# Varying a minibinder against a CoA-binding domain-containing protein

The target is a CoA-binding domain-containing protein from the TACK group.

Target sequence: MSKHGMNTIDIDKNSDDVIKRIYDFKNIAVVGMSPNEGKPSNYVPKYLIEKGYNVIPVNPIYGEILGKKSYPKVSDIPHQVDILDIFRKSEDVLPVVQDAILKNGIKVIWMQLGIYNMEAKEIAEEKGLSVIYNRCILKEHQRLF

Starting binder sequence: QLTPAQRREWEFRARVFKEFKREKRRAAGLNPDDDEDEDVNDYDWDEFFEFVRRVRREEGEDDEEEQ

Computed backbone of the complex, before any changes:
């Protein structure tokens, strides 16, 4: 997934039962979602749409991706968001999470494969959110279902 | 779906992003026209939002003169 290729980041310590329950949430904001079909930030949320999840693109440039209205920031989304699925570089995750926690109701921060930000994880956990990192939400779905 | 105003806003942002990329590449000593593999995820979004605000202010000042 990540072009870093070496994946030297450990994964989170969430049990399979915990991760499986996360998929009971249906409203997923995909931060850094791309219209480029060749990128994980496109085909991963496409998979989620096909599985019946409500995907909300977050992208500062495009107003619509895969037929879904896009928002420049998570805090701009006027609907319920349960999961943040983050495709931003590790060093860029913190401002995303800082913005997101202004919005009530988010339960899960999911940093995609190759992505980990310790400060963002700490802030999210202080607010009672679950944190998944260095895992692909598509691959975990396929593995657990 | 998107209203005409929303569509104009996203077209504006697409144009501004091209300008933003060129500026960043130039500042880094790179060829500003050679960015085929880059997208929004390669850039700091807060810097881009600030750049958008700057461009909007400059172009919006022209619009404000018509009030």
């Amino acid at each position: 997934m990540s072009k870093h290729g070496m994946n030297t980041i450990d994964i989170d310590k969430n049990s399979d039962d915990v991760i499986k329950r996360i998929y009971d949430f249906k409203n997923i904001a995909v931060v850094g979602m791309s219209p480029n079909e060749g990128k994980p930030s496109n085909y991963v949320p496409k998979y989620l749409i096909e599985k019946g999840y409500n995907v909300i693109p977050v992208n500062p440039i495009y107003g619509e991706i895969l037929g879904k209205k896009s928002y420049p920031k998570v805090s701009d989304i006027p609907h319920q968001v349960d999961i943040l699925d983050i495709f931003r570089k590790s060093e860029d995750v913190l401002p995303v999470v800082q913005d997101a926690i202004l919005k009530n109701g988010i339960k899960v921060i999911w940093m995609q494969l190759g992505i980990y930000n310790m400060e963002a994880k700490e802030i999210a956990e202080e607010k009672g959110l679950s944190v998944i990192y260095n895992r692909c939400i598509l691959k975990e779905h396929q593995r657990l279902f | 779906q998107l209203t005409p105003a929303q569509r104009r806003e996203w077209e504006f942002r697409a144009r501004v992003f091209k300008e933003f990329k060129r500026e960043k590449r130039r500042a880094a000593g790179l060829n500003p026209d050679d960015d085929e593999d880059e997208d929004v995820n390669d850039y700091d979004w807060d810097e881009f939002f600030e750049f958008v605000r700057r461009v909007r202010r400059e172009e919006g000042e022209d619009d404000e003169e018509e009030q």

Every structure and binding effect described here is a computational prediction, not a measurement.

## 1. W45Y

Problem: Binder Trp45, in helix 2, rests against the target's Val31, Gly32, Val58, Pro60 and Arg88. Is the W45Y variant predicted to bind more strongly or more weakly than its parent, the starting sequence?

Solution: More weakly, so Trp45 stays. Tyrosine keeps target Pro60 and hydrogen-bonds to Arg88, but loses Val31, Gly32 and Val58. Its smaller ring probably cannot cover the same surface.

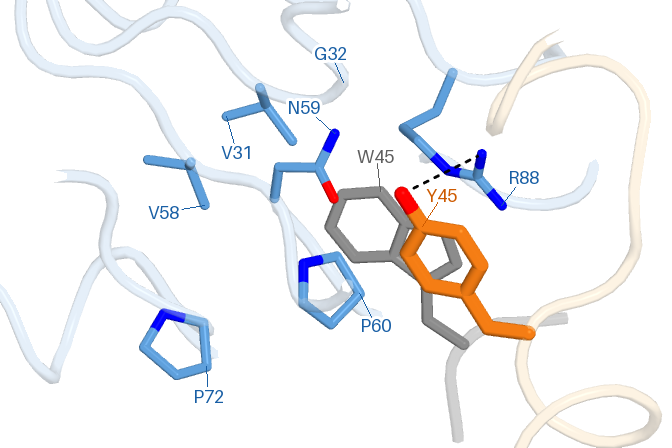
W45Y, with the old side chain gray, the new one orange, and target residues including Val31, Val58, Pro60 and Arg88 blue. Each close-up shows one of several predicted models, with close polar atoms joined by dashes; the discussion ignores those that don't recur across predictions.

## 2. W10L

Problem: In helix 1, binder Trp10 lies across the target loop from Pro60 to Gly63 and reaches Pro72. How does W10L affect the modelled bound state?

Solution: It is destabilised, and the parent sequence stands. Leucine touches only target Tyr62 and Gly63, which suggests that hydrophobicity without a broad ring is insufficient here.

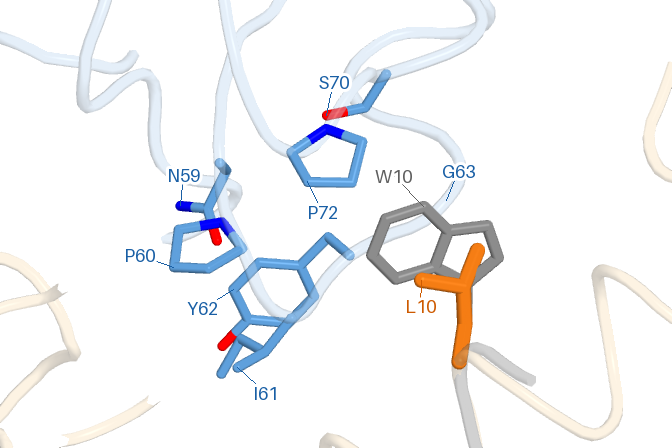
W10L beside target Pro60, Ile61, Tyr62, Gly63 and Pro72.

## 3. D44S

Problem: Binder Asp44, in the loop before helix 2, sits near the target's Asp92. Does D44S make the binder less effective in the prediction?

Solution: No, more effective, and D44S joins the parent sequence. Serine only grazes target Arg88 and Asp92, so the likely benefit is relief of repulsion between negative charges. Nearby, binder Trp45 gains contact with target Asn59, while binder Asn41 loses a side-chain hydrogen bond to target Arg88.

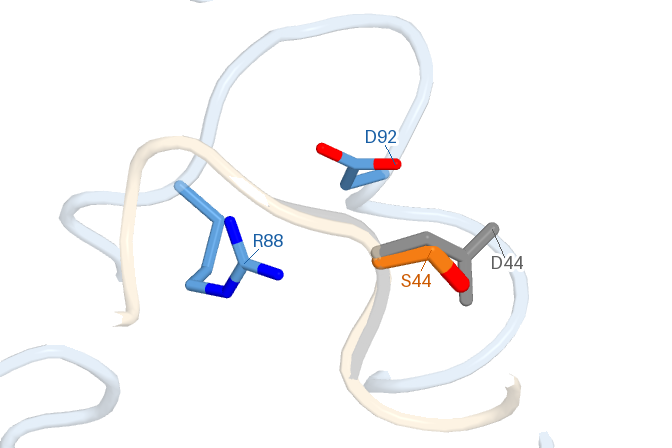
D44S near target Arg88 and Asp92.

## 4. W10F

Problem: W10F puts a smaller aromatic ring where binder Trp10 covers target Pro60 to Gly63 and Pro72. Which better describes this variant, a stronger or a weaker predicted binder than the parent sequence?

Solution: Neither; it is expected to bind about equally, and Trp10 stays. Phenylalanine keeps these contacts except Pro60, and binder Leu2 picks up target Gly63 and Lys69. The smaller ring seems to do much of the same job.

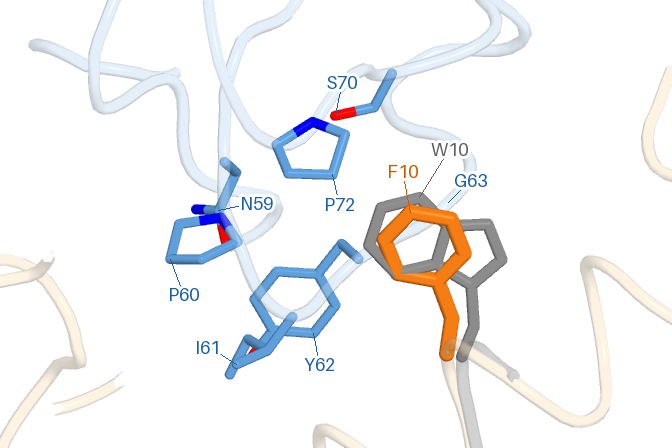
W10F with target Pro60 to Gly63 and Pro72.

## 5. Y43L

Problem: The binder's loop residue Tyr43 hydrogen-bonds through its backbone to target Arg88. What is the computed impact of Y43L on the bound state?

Solution: It is greatly destabilised, so Tyr43 is kept. Leucine loses that bond and scarcely meets target Arg88, which gains a bond to the backbone of binder Val40. Tyrosine may help shape the loop, though the contacts alone do not explain so large an effect.

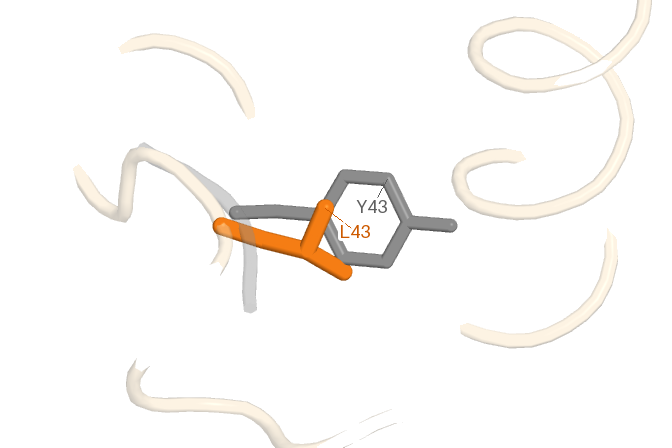
Y43L, with no target residue close enough to be drawn.

## 6. V40E

Problem: Val40, in the binder's loop, leans on target Pro60 and Ile61. Is V40E predicted to make the binder less effective?

Solution: Yes, less effective, and Val40 remains. Glutamate keeps target Ile61 and hydrogen-bonds to Asn59 and, through its backbone, Arg88, but leaves Pro60. The new bonds probably do not repay the cost of placing a charge against a nonpolar patch.

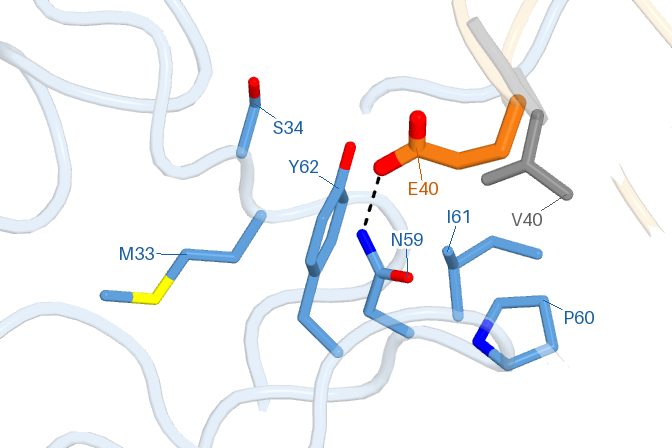
V40E among target Asn59, Pro60, Ile61 and Tyr62.

## 7. R13F

Problem: Binder Arg13, in helix 1, hydrogen-bonds to the backbone of target Pro60 and touches Pro72. Is R13F expected to give a stronger or a weaker binder than the parent sequence?

Solution: A far weaker one, so the mutation is dropped. Phenylalanine merely brushes target Pro60 and Ile61. Its ring cannot donate a hydrogen bond to a backbone carbonyl, which is probably part of the penalty.

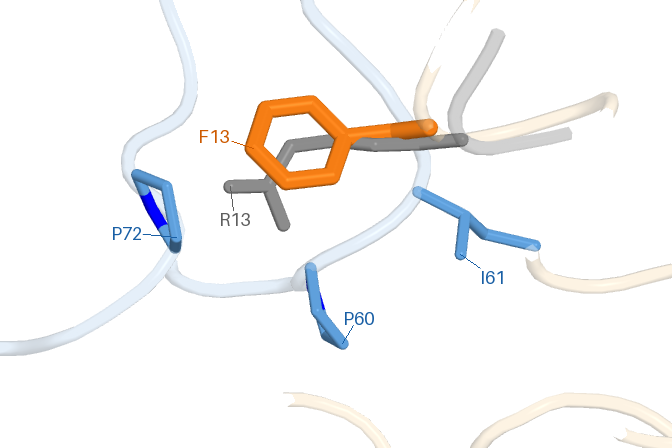
R13F beside target Pro60, Ile61 and Pro72.

## 8. W10N

Problem: W10N puts a small amide where the binder's tryptophan spans target Pro60 to Gly63 and Pro72. How would you characterise its impact on the predicted bound state?

Solution: The bound state is destabilised, and Trp10 stays. Asparagine hydrogen-bonds to the backbone of target Gly63 but gives up the ring's packing, which appears to be worth more.

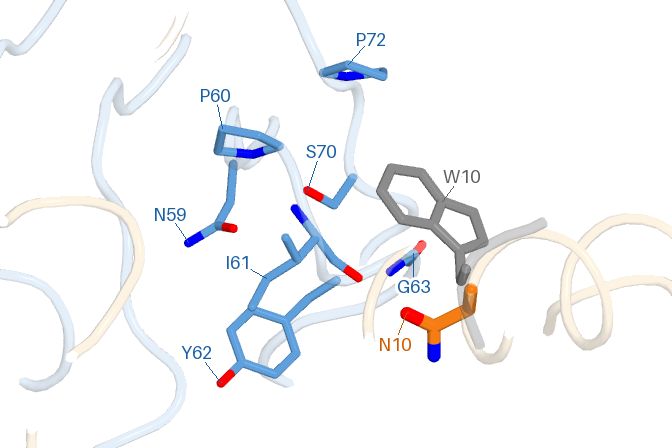
W10N near target Pro60, Tyr62, Gly63 and Pro72.

## 9. R13K

Problem: R13K preserves the positive charge of binder Arg13, which bonds to the target's Pro60 backbone and meets Pro72. Does it render the modelled binder less effective?

Solution: Yes, and Arg13 is retained. Lysine keeps the hydrogen bond but trades target Pro72 for Ile61, while binder Trp10 loses target Pro60 and Pro72. Arginine's long side chain and flat tip may support the surrounding packing in a way that charge alone cannot.

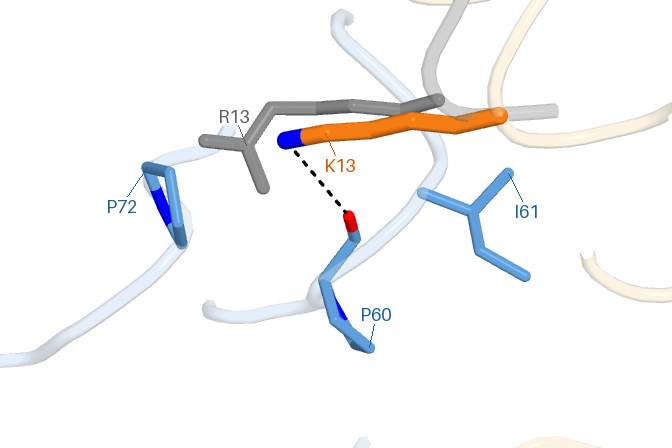
R13K with target Pro60, Ile61 and Pro72.

## 10. W45T

Problem: Binder Trp45 now contacts target Val31, Gly32, Val58, Asn59, Pro60 and Arg88. Is the W45T variant a stronger or a weaker predicted binder than the parent sequence?

Solution: A much weaker one, so Trp45 stays. Threonine hydrogen-bonds to target Arg88 and Asp92 but loses all of tryptophan's packing, and the binder's loop contacts shift. Together with W45Y, this suggests that the site needs a large nonpolar surface.

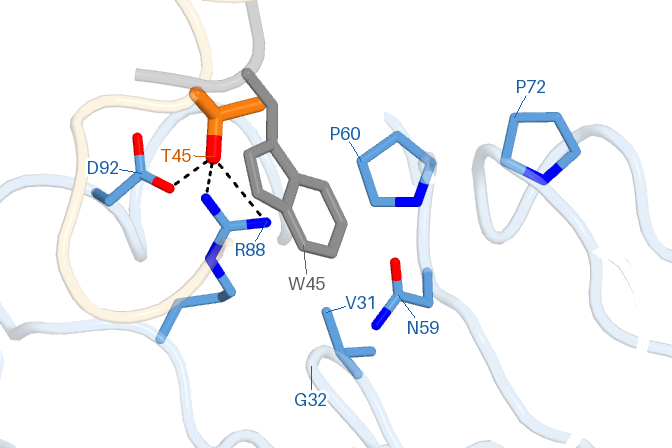
W45T among target Val31, Gly32, Pro60, Arg88 and Asp92.

## 11. N41R

Problem: Asn41, in the binder's loop, nestles against target Gly32 and hydrogen-bonds to its backbone, while its own backbone bonds to target Arg88. What does N41R do to the computed bound state?

Solution: It destabilises it severely, and Asn41 is kept. Arginine retains the bond to target Arg88 and reaches Phe87, but abandons Gly32. A short amide probably fits against that backbone where a long, charged chain cannot.

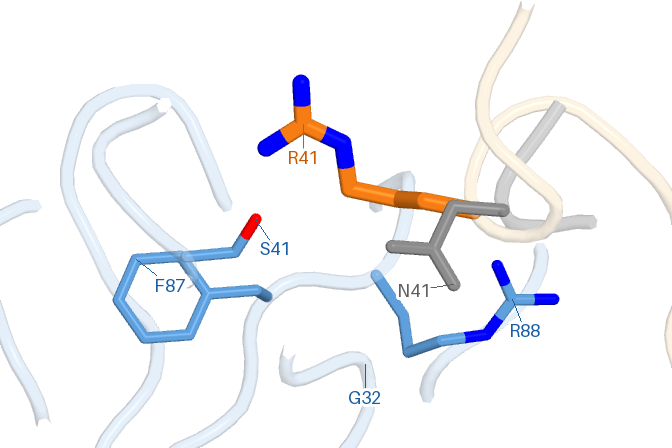
N41R beside target Gly32, Ser41, Phe87 and Arg88.

## 12. E9G

Problem: Binder Glu9, in helix 1, makes no lasting contact with the target. Is E9G expected to leave the binder less effective?

Solution: No, more effective, and E9G enters the parent sequence. Glycine makes no lasting contact either, but neighbouring Trp10 gains target Ser70 and Tyr71. Although glycine usually destabilises helices, here it may let the adjacent ring settle more fully onto the target.

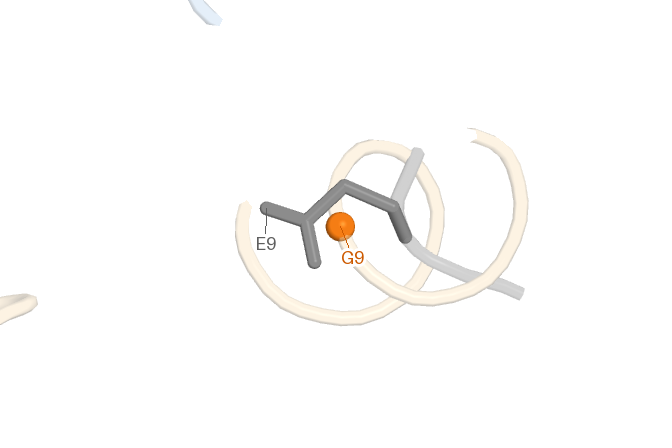
E9G, with no target residue near enough to be shown.

## 13. W10F alongside Gly9

Problem: With Gly9 beside it, binder Trp10 covers target Pro60 to Gly63 and Ser70 to Pro72. Is W10F predicted to bind more strongly or more weakly than this parent sequence?

Solution: More strongly, and Phe10 is carried forward. It keeps all those contacts. Binder Gln1 gains a backbone hydrogen bond to target Lys69 and binder Leu2 meets target Gly63 and Lys69, though binder Phe49 loses target Pro72. The same mutation is neutral in variant 4, so its benefit seems to depend on Gly9.

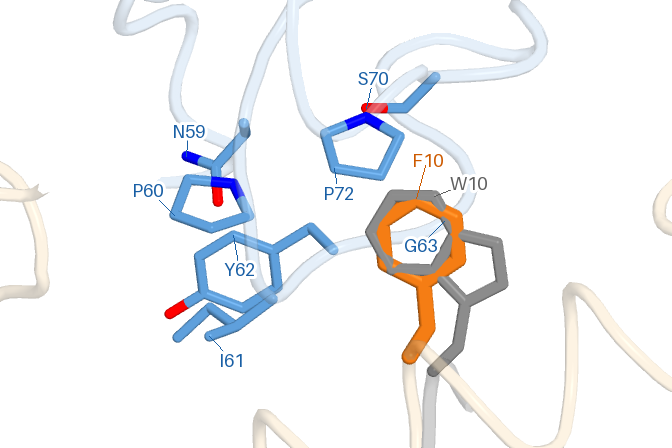
W10F with target Pro60 to Gly63, Ser70 and Pro72.

## 14. F10L

Problem: Binder Phe10 bridges the target's Pro60 to Gly63 and Ser70 to Pro72 stretches. How does F10L affect the predicted bound state?

Solution: It is sharply destabilised, so Phe10 stays. Leucine again reaches only target Tyr62 and Gly63, and binder Gln1 loses its bond to target Lys69. Spanning both stretches appears to take an aromatic face.

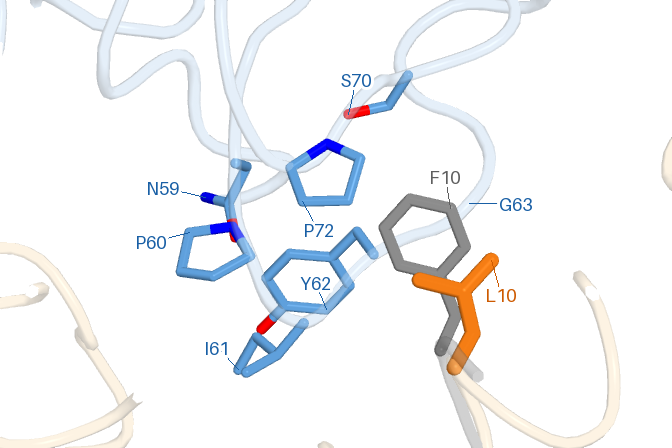
F10L near target Pro60, Tyr62, Gly63, Ser70 and Pro72.

## 15. F10E

Problem: F10E introduces a negative charge where the binder's ring lies over those same target stretches. Does it make the binder less effective in the prediction?

Solution: Yes, and the parent sequence is unchanged. Glutamate touches target Tyr62 and hydrogen-bonds to the Gly63 backbone, while binder Gln1, Leu2 and Gln6 lose target Lys69. A new bond from binder Arg13 to the target's Ile61 backbone may partly offset the lost packing.

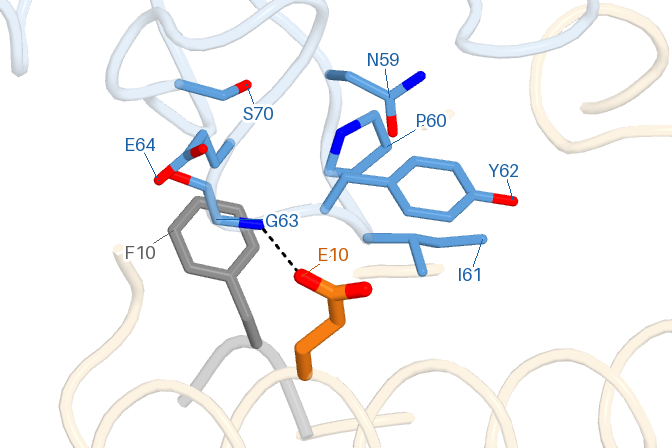
F10E beside target Ile61, Tyr62, Gly63 and Glu64.

## 16. R13Q

Problem: R13Q shortens and neutralises binder Arg13, which engages the target's Pro60 backbone and Pro72. Which better describes the modelled variant, a stronger or a weaker binder than the parent sequence?

Solution: A far weaker one, and Arg13 remains. Glutamine keeps the hydrogen bond but loses target Pro72. The bond alone seems insufficient, and since lysine costs less than either neutral replacement, both reach and positive charge probably matter.

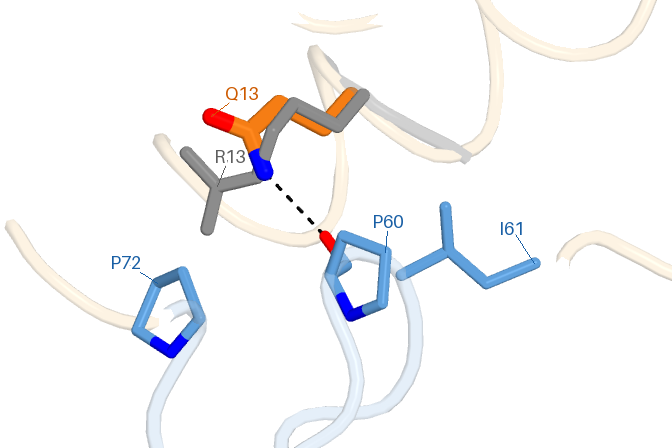
R13Q near target Pro60, Ile61 and Pro72.

## 17. F49V

Problem: Binder Phe49, in helix 2, sits against target Pro60 and Lys73. How would you characterise the computed impact of F49V on the bound state?

Solution: It is destabilised, so Phe49 is kept. Valine makes no sustained contact, presumably being too short. Binder Phe10 also loses target Ser70, and binder Arg13 loses target Pro72.

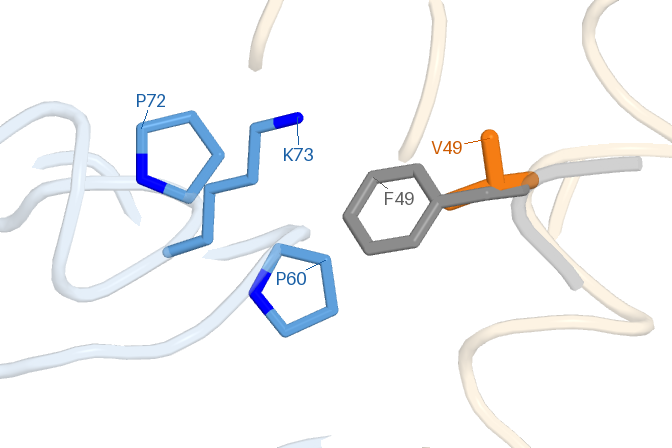
F49V with target Pro60, Pro72 and Lys73.

## 18. D39W

Problem: The binder's loop residue Asp39, salt-bridged to target Lys39 in the starting design, now only skims target Ser34 and Tyr62. Is D39W predicted to render the binder less effective?

Solution: Yes, much less effective, and Asp39 stays. Tryptophan adds packing against target Ser34 and Lys39, so the contacts do not explain the result. A small acidic residue may simply suit this polar, positively charged spot better.

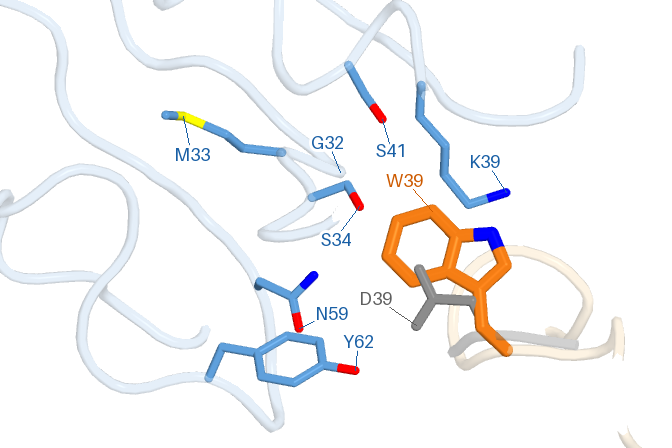
D39W among target Ser34, Lys39, Ser41 and Tyr62.

## 19. F48M

Problem: Binder Phe48, in helix 2, covers target Pro60 and Ile61. Is the F48M variant expected to be a stronger or a weaker binder than the parent sequence?

Solution: A weaker one, so Phe48 is retained. Methionine holds target Pro60 but loses Ile61, probably because a slender, flexible chain covers less than a ring.

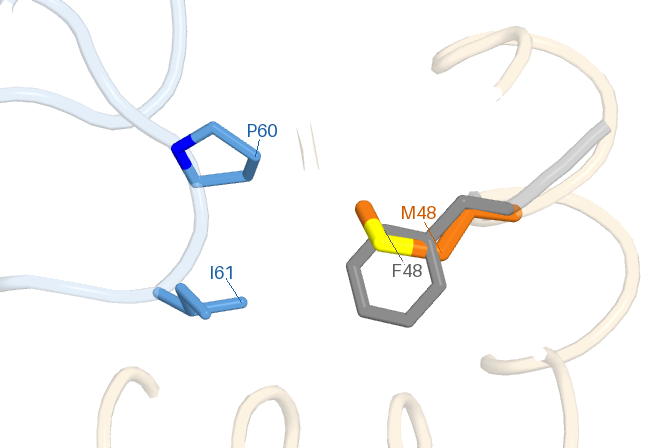
F48M beside target Pro60 and Ile61.

## What this target wants from a binder

The best design carries E9G, W10F and D44S. It is predicted to bind far better than the start, with a confidently modelled interface.

Final binder sequence: QLTPAQRRGFEFRARVFKEFKREKRRAAGLNPDDDEDEDVNDYSWDEFFEFVRRVRREEGEDDEEEQ

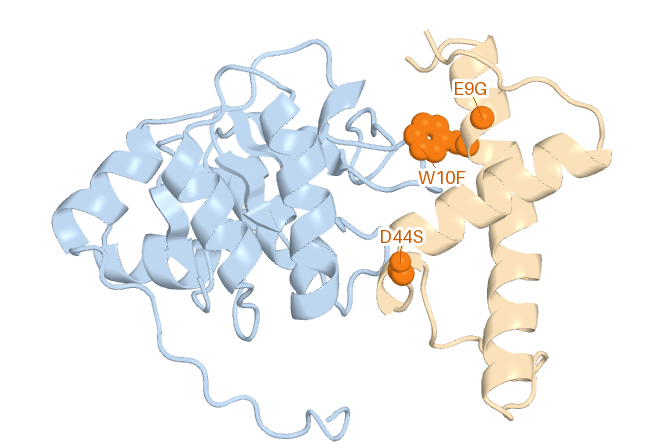
The whole final complex, with the target pale blue, the binder pale orange and the side chains that differ from the start as orange spheres.

The predictions favor aromatic side chains around the target's Pro60 and Ile61. On the binder, that means tryptophan at 45, phenylalanine at 48 and 49, and a ring at 10, preferably phenylalanine when glycine occupies 9. Nonpolar Val40 completes this patch.

They also favor binder Arg13 and Asn41, which hydrogen-bond to the target backbone at Pro60 and Gly32 respectively, and binder Tyr43, whose backbone engages target Arg88. Binder position 44 does better with neutral serine than with an acid facing target Asp92.

The changes to avoid in the binder, according to the predictions, are trading the rings for aliphatic or polar residues, replacing Arg13, putting an acid at 40, and adding bulk at 39 or 41. In these variants, new hydrogen bonds do not make up for lost nonpolar packing.